Side-chain changes in a nanobody against a fungal cyclin-like protein

The target is a cyclin-like domain-containing protein from fungi: MTISTKPNNTQTKKVVYDPISLSEYSSDIYKYMKELEIKLLPDPNYVEHQQEVTWSARTILINWIAEVHWKFRMQPETLYLTVNIIDRFLSVKSIKLNKFQLLGLCSLLISAKYEETVVPSIKDLVYMVNNMYTNEEIIQAERCVLVLLGFDLGYPGPMNFLRRISKADGYDTKTRTLAKYLIEITLLDEHFINCPPSVIASAAVLLARKILFNDHNWVK

The starting nanobody, numbered sequentially along its chain, is: QVQLVESGGGSVQAGGSLRLSCAASGSVSSIKAMGWFRQAPGKEREGVAALNKNFGVAYYANSVKGRFTVSLDNAKNTVYLQMNSLKPEDTALYYCAAMNRDTFWVLNPDEYDYWGQGTQVTVSA

Computed backbone of the complex, before any changes:
Amino acid sequence: MTISTKPNNTQTKKVVYDPISLSEYSSDIYKYMKELEIKLLPDPNYVEHQQEVTWSARTILINWIAEVHWKFRMQPETLYLTVNIIDRFLSVKSIKLNKFQLLGLCSLLISAKYEETVVPSIKDLVYMVNNMYTNEEIIQAERCVLVLLGFDLGYPGPMNFLRRISKADGYDTKTRTLAKYLIEITLLDEHFINCPPSVIASAAVLLARKILFNDHNWVK
Amino acid sequence: QVQLVESGGGSVQAGGSLRLSCAASGSVSSIKAMGWFRQAPGKEREGVAALNKNFGVAYYANSVKGRFTVSLDNAKNTVYLQMNSLKPEDTALYYCAAMNRDTFWVLNPDEYDYWGQGTQVTVSA
């Protein structure tokens, strides 16, 4: 039995979740996430095909995007999807640096539409970035990015895997908080671009536990 | 530290052109971006145009795109603002600014560490 564990002998309108049914869907969802995380990996060497974009420029862009993301109080999933979109776009298309910030901004807008309940308007984004772009420029860039990526936006970021690890193992708040921080700093380093999000999340939890164990046991 | 001296302001009729200059001196090797800002009476200071020295990329506010051009002479450590097709709403005190950080907040005045004294631009109808 894979979808429902209860006989429906009196009422058909209500859906009752039970642990067995959720467990079966959890396994299928996890397998699908593992397939997607590989499919949607960027090219780790894409800068070699870029004329103007450098790894240093990428770090500056990601920091700036993280600031915009923070100012709009967006979810972490939105930030990780944004970085994935940027890296995948740059894996297949060369751009000039004067369009690099626009790529970042439109990728954030695409990600917000995918992940957020409340999406900033294009007007709000334009105002936030000191009116550097018109609404039309952002709309055209958004369309270009979506078409280039074939609308494949289902990237399972490291937070999706972290939540599964925490649910399964009952991690405390300190371990989860430190792991979140460790995951976030990987965004700035191009060496993690080809690293599957599941591996990033697992490694961050392991390292967080090691740090907290050492801190706890060596307290004076 | 860094000193910035603007020149080239003045009065012009609508449709005219002006060129502003800003010479930087002092610790100029630490500068990562230079920009032009303006403040009209009763309004807040706003970013007009800026240039990131690391990337060599120019950024413009929407209100001036296609009319203004920012450029840099590295040998003279001088940034220029060519203002064409001037409108009365371009009337403002124009400031040169510089910052030591690599950021994409290049039109945000709060990010800039060093400021010139300003030069007045007046565009009459």

All structures and outcomes here are computational, with each verdict resting on a predicted interface score instead of an assay.

The first mutant makes two changes to the starting nanobody, which serves as the reference: F to L at position 55 in CDR2, and N to S at position 108 in CDR3. F55 lies against the target's helical residues A57, I60 and L97, while N108 only grazes N130 in a target loop. The pair is predicted to be advantageous and becomes the reference. L55 keeps A57 and I60 but lets go of L97, the backbone of S108 forms a hydrogen bond to N130, and the nanobody's framework residue N62 gains contact with the target's M132. A smaller side chain at 108 may let the backbone approach the loop, though neither change can be credited separately.

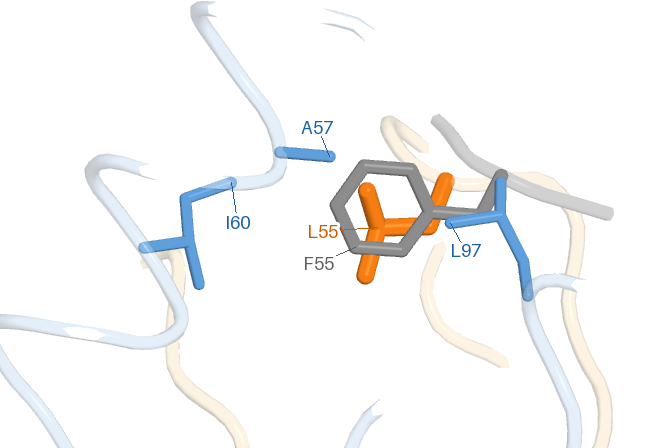
F to L at position 55 beside the target's A57, I60 and L97, with the old side chain in gray, the new one in orange and target residues in blue. Each close-up shows one of several predicted models, with close polar atoms joined by dashes; only those that persist from model to model count as bonds in the text.

Next comes V to T at position 57 in CDR2, where valine touches the target's L97 and N98. The modelled interaction gets stronger, so T57 is carried forward. Threonine holds on to L97 and no longer rests against N98. It has nearly the shape of valine, with a hydroxyl replacing a methyl, which may suit a partly exposed spot. No new hydrogen bond to the target appears, so the contacts alone do not explain the gain.

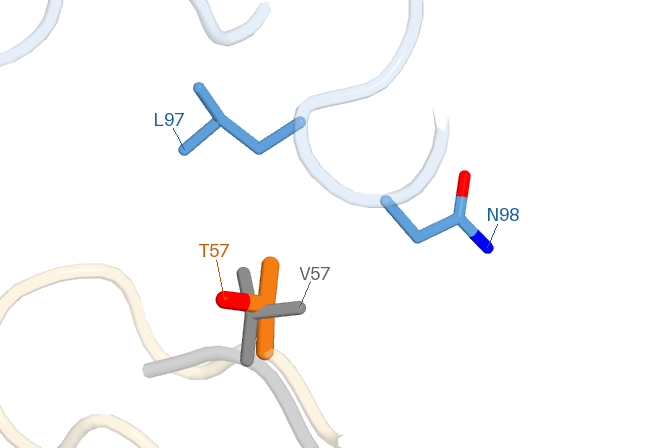
V to T at position 57, shown with the target's L97 and N98.

Two CDR3 changes follow, F to Y at position 104 and S to L at position 108. F104 sits among the target's I60, L61, W64, F100 and Q101, and its backbone forms a hydrogen bond to Q101. S108 now makes only glancing contact with N130. This mutant is inferior by the score, and the reference stands. Y104 retains most of the ring's neighbours but loses F100 and the hydrogen bond, while L108 still hardly reaches N130. Farther away, the nanobody's N62 loses its hydrogen bonds to the backbone of N131 and Y133, along with its packing on Y133. Weaker anchoring to that target loop may explain the loss, and either change could be responsible.

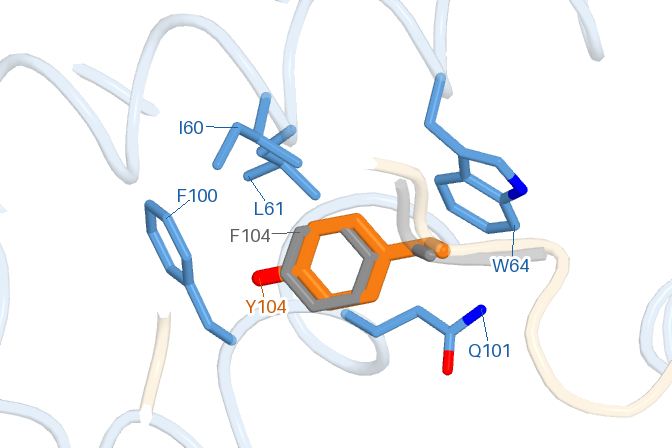
F to Y at position 104, among the target's I60, L61, W64, F100 and Q101.

Another mutant changes L to R at position 107 in CDR3, where leucine rests on N130 and M132 of the target loop. The result is a large predicted loss, and L107 stays. The model can no longer place the nanobody with confidence, so there are no new contacts to interpret. A long, charged side chain is probably a poor substitute for a compact, nonpolar one lying against methionine.

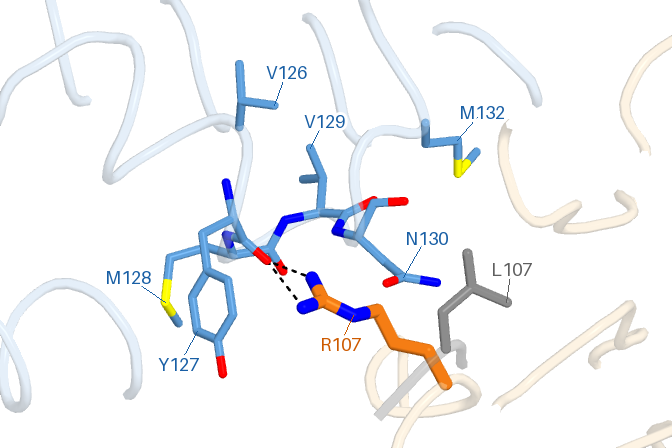
L to R at position 107, with the target's stretch from V126 to N130 and M132.

The next mutant combines N to M at position 52 in CDR2 with F to Y at position 104. N52 has no consistent contact with the target, whereas F104 occupies the patch formed by I60, L61, W64, F100 and Q101. Predicted affinity is higher, and both changes enter the reference. M52 brushes the target's I60, perhaps extending the nonpolar surface there. Y104 again keeps I60, L61, W64 and Q101 while giving up F100 and the backbone hydrogen bond. Tyrosine has now appeared in both a loss and a gain, so the accompanying change seems to matter, and its own contribution remains unknown.

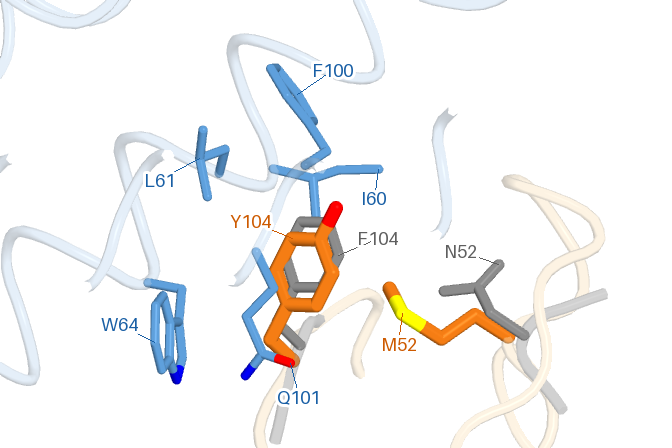
N to M at position 52 and F to Y at position 104, with the target's I60, L61, W64, F100 and Q101.

T to S at position 57 is then paired with R to Y at position 101 in CDR3. T57 leans on the target's L97, and in the current reference R101 forms a salt bridge with the target's E67. Together they are predicted to be damaging, and neither is kept. S57, lacking threonine's methyl group, scarcely meets L97, and Y101 finds no stable partner. The backbone of Y104 does gain a hydrogen bond to the target's Q101, but this apparently cannot make up for the lost packing, the lost charge pair, or both.

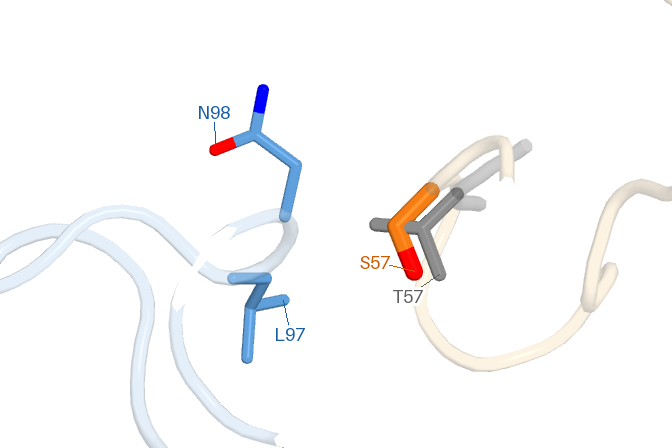
T to S at position 57, next to the target's L97 and N98.

L to V at position 107 shortens the side chain that spans the target's N130 and M132. The modelled interaction gets weaker, so leucine remains. V107 still touches M132 but falls short of N130. Since both residues are nonpolar, this position seems to need leucine's reach as well as its chemistry.

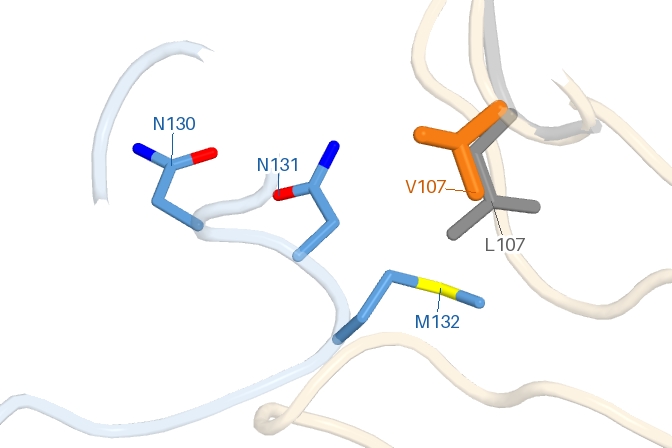
L to V at position 107, near the target's N130, N131 and M132.

L to F at position 55 restores the starting residue, at a point where L55 contacts the target's A57, I60 and L97. The change is predicted to be tolerated, leaving the score about level and the reference unchanged. F55 touches the same residues, so this patch appears to accept either hydrophobic side chain. That hints that S108 contributed to the first mutant's gain, although the surrounding sequence now differs.

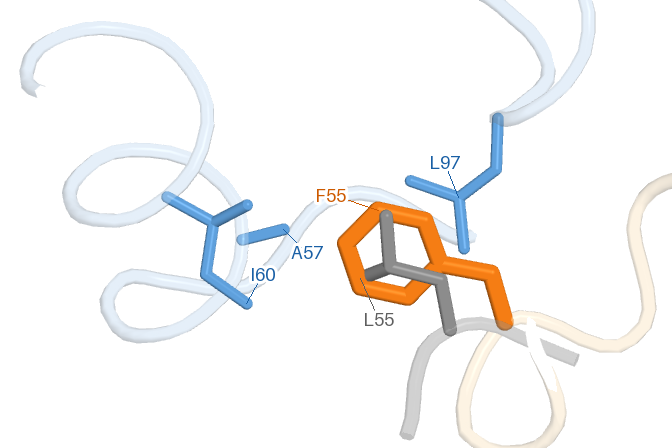
L to F at position 55, against the target's A57, I60 and L97.

A further mutant carries Y to E at position 104 and S to I at position 108. Y104 covers the target's I60, L61, W64 and Q101, while S108 lightly touches N130. It is far inferior by the score and is set aside. No reliable binding arrangement emerges. Glutamate would bring a negative charge onto a largely nonpolar helix face, which is a plausible cause, but the branched isoleucine could also disturb CDR3.

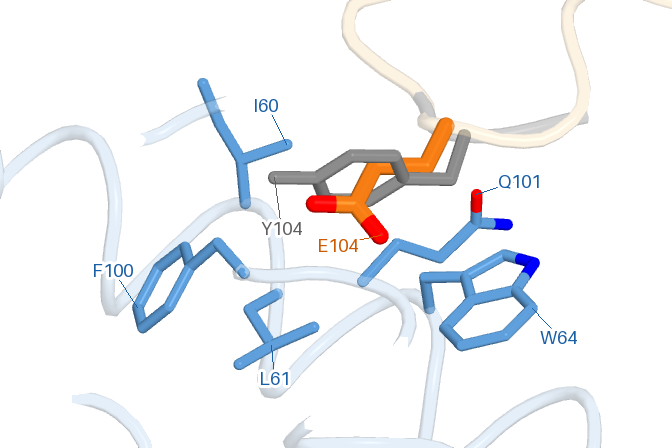
Y to E at position 104, laid onto the reference's pose, with the target's I60, L61, W64, F100 and Q101.

Y to S at position 104, made alone, keeps a hydroxyl and removes the ring that contacts the target's I60, L61, W64 and Q101. Predicted affinity is much lower, and Y104 is retained. The nanobody's placement again becomes uncertain. Serine is probably too small to cover this patch, which points to the ring as the important part of tyrosine.

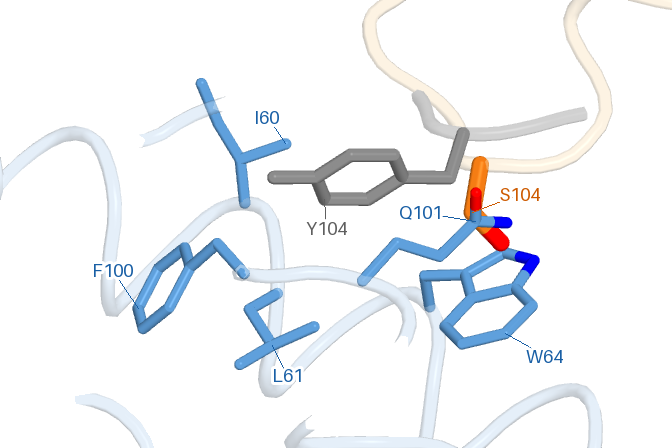
Y to S at position 104, overlaid on the reference's pose beside the target's I60, L61, W64, F100 and Q101.

Within CDR3, D to G at position 102 is combined with L to R at position 107. D102 lies against the target's I60, and L107 against N130 and M132. The combination is predicted to be severely damaging and is dropped. The model gives no dependable complex. Arginine at 107 did the same by itself in an earlier reference, so it may be sufficient here, and little can be learned about glycine at 102.

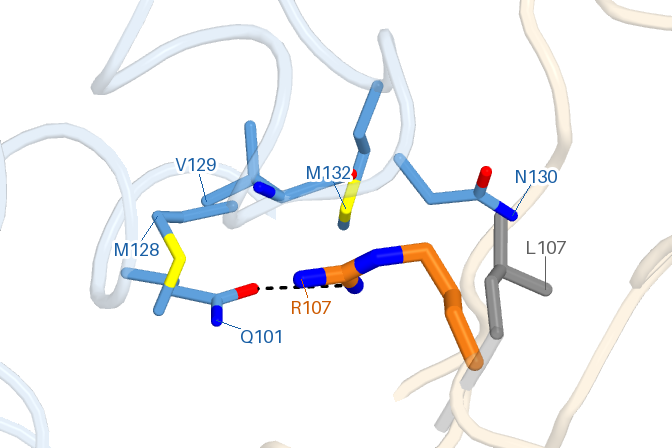
L to R at position 107, shown with the target's Q101, M128, V129, N130 and M132.

L to E at position 107 puts a negative charge where leucine meets the target's N130 and M132. The modelled interaction gets much weaker, and the reference holds. Once more the nanobody has no well-defined position on the target. With both signs of charge faring badly, the likely problem is the cost of burying a charged group in place of nonpolar packing.

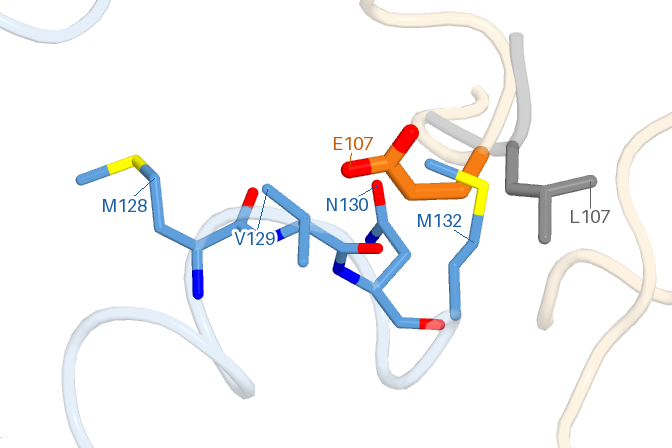
L to E at position 107, superimposed on the reference's pose, with the target's M128, V129, N130 and M132.

Y to K at position 104 exchanges the ring on the target's I60, L61, W64 and Q101 for a flexible, positively charged chain. A large predicted loss follows, so tyrosine stays. The model cannot settle on a trustworthy pose. Lysine has length and some nonpolar carbon, but it presumably cannot replace a broad, flat surface beside W64.

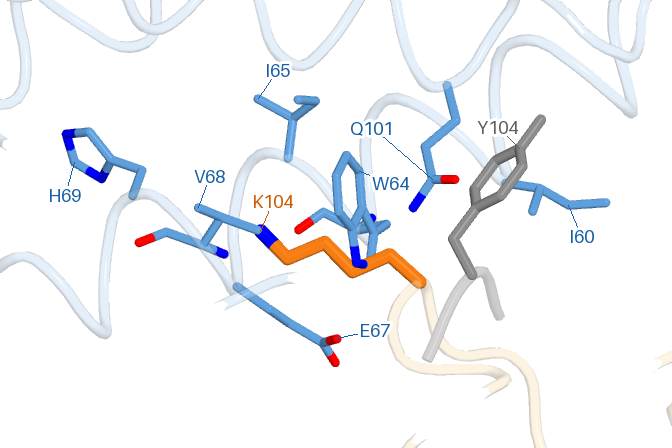
Y to K at position 104, with the target's I60, W64, I65, E67, V68, H69 and Q101.

Another pair is D to H at position 102 and L to Y at position 107, replacing the residues that touch the target's I60 and its N130 and M132, respectively. The mutant scores as greatly inferior and is not adopted. H102 still lies on I60. Y107 keeps N130 and M132, adds packing on M128 and V129, and forms hydrogen bonds to their backbone. These contacts do not account for the loss, and the two changes cannot be separated. A richer set of contacts need not mean a better predicted interface.

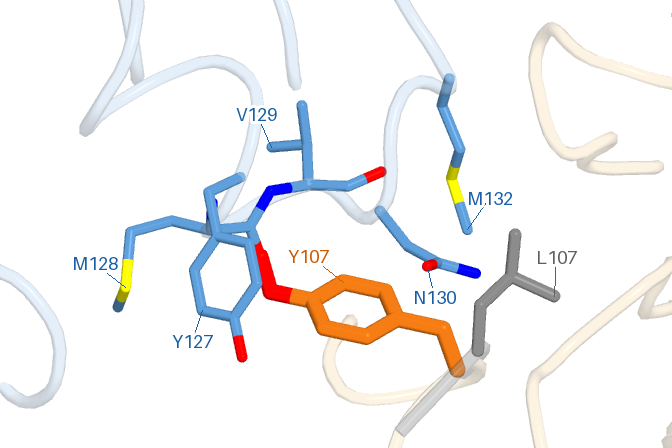
L to Y at position 107, alongside the target's Y127, M128, V129, N130 and M132.

R to Y at position 101 is also tried with Y to W at position 104. R101 pairs with the target's E67, and Y104 sits on I60, L61, W64 and Q101. Predicted affinity is far lower, and the reference is kept. No credible pose is found. Y101 appeared earlier in a milder loss that preserved the pose, so the bulkier tryptophan may fit poorly, although it is never tested alone.

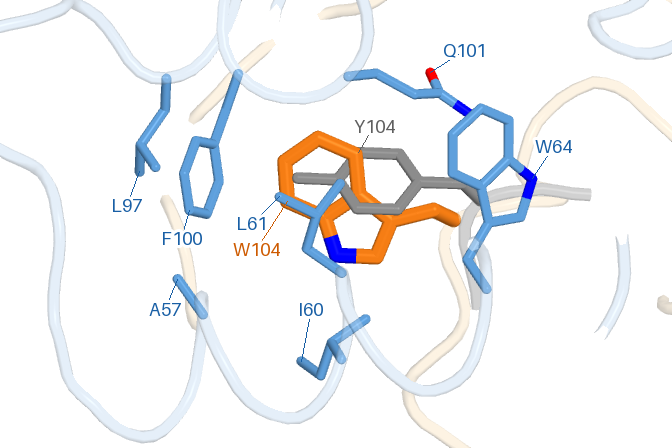
Y to W at position 104, amid the target's A57, I60, L61, W64, L97, F100 and Q101.

The best design overall is the reference carrying N to M at position 52, F to L at 55, V to T at 57, F to Y at 104 and N to S at 108. It is far superior to the starting nanobody by the score, and its interface is modelled with confidence.

Its sequence is: QVQLVESGGGSVQAGGSLRLSCAASGSVSSIKAMGWFRQAPGKEREGVAALMKNLGTAYYANSVKGRFTVSLDNAKNTVYLQMNSLKPEDTALYYCAAMNRDTYWVLSPDEYDYWGQGTQVTVSA

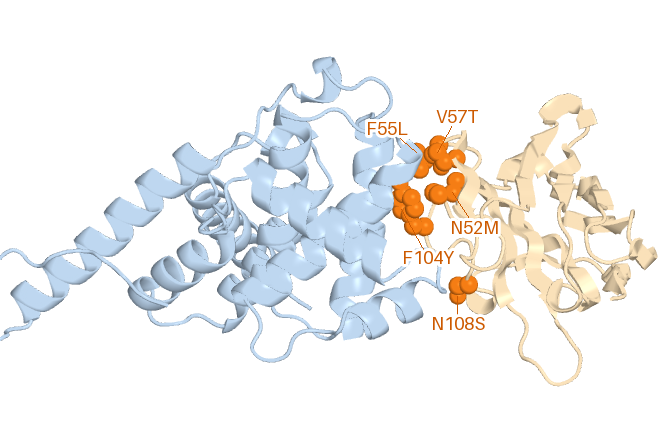
The whole final complex, with the target in pale blue, the nanobody in pale orange and the side chains that differ from the start as orange spheres.

For this target, the predictions favor a nanobody that covers the nonpolar helical surface around I60 and W64 while holding the loop from N130 to T134. Two CDR3 positions appear central. Position 104 suits phenylalanine or tyrosine against the target's I60, L61, W64 and Q101, and position 107 suits leucine, which spans N130 and M132. In CDR2, the predictions favor leucine or phenylalanine at 55 and threonine at 57, near the target's L97. M52 and S108 are reasonable to keep, though each arrived with another change.

The modelled interface also includes the nanobody's R101 paired with the target's E67, and D102 against I60, neither of which is changed alone. Other nanobody residues are never varied, so their roles rest on the structure: W105 lies on the target's W64, E67, V68, K71 and M128, Y59 touches M132, and the framework's N62 and K65 form hydrogen bonds to the loop backbone, with K65 also pairing with E137. The predictions argue most strongly against charge at 104 or 107 and against a small residue at 104. They also disfavor shortening 107, and suggest caution with larger rings at either position.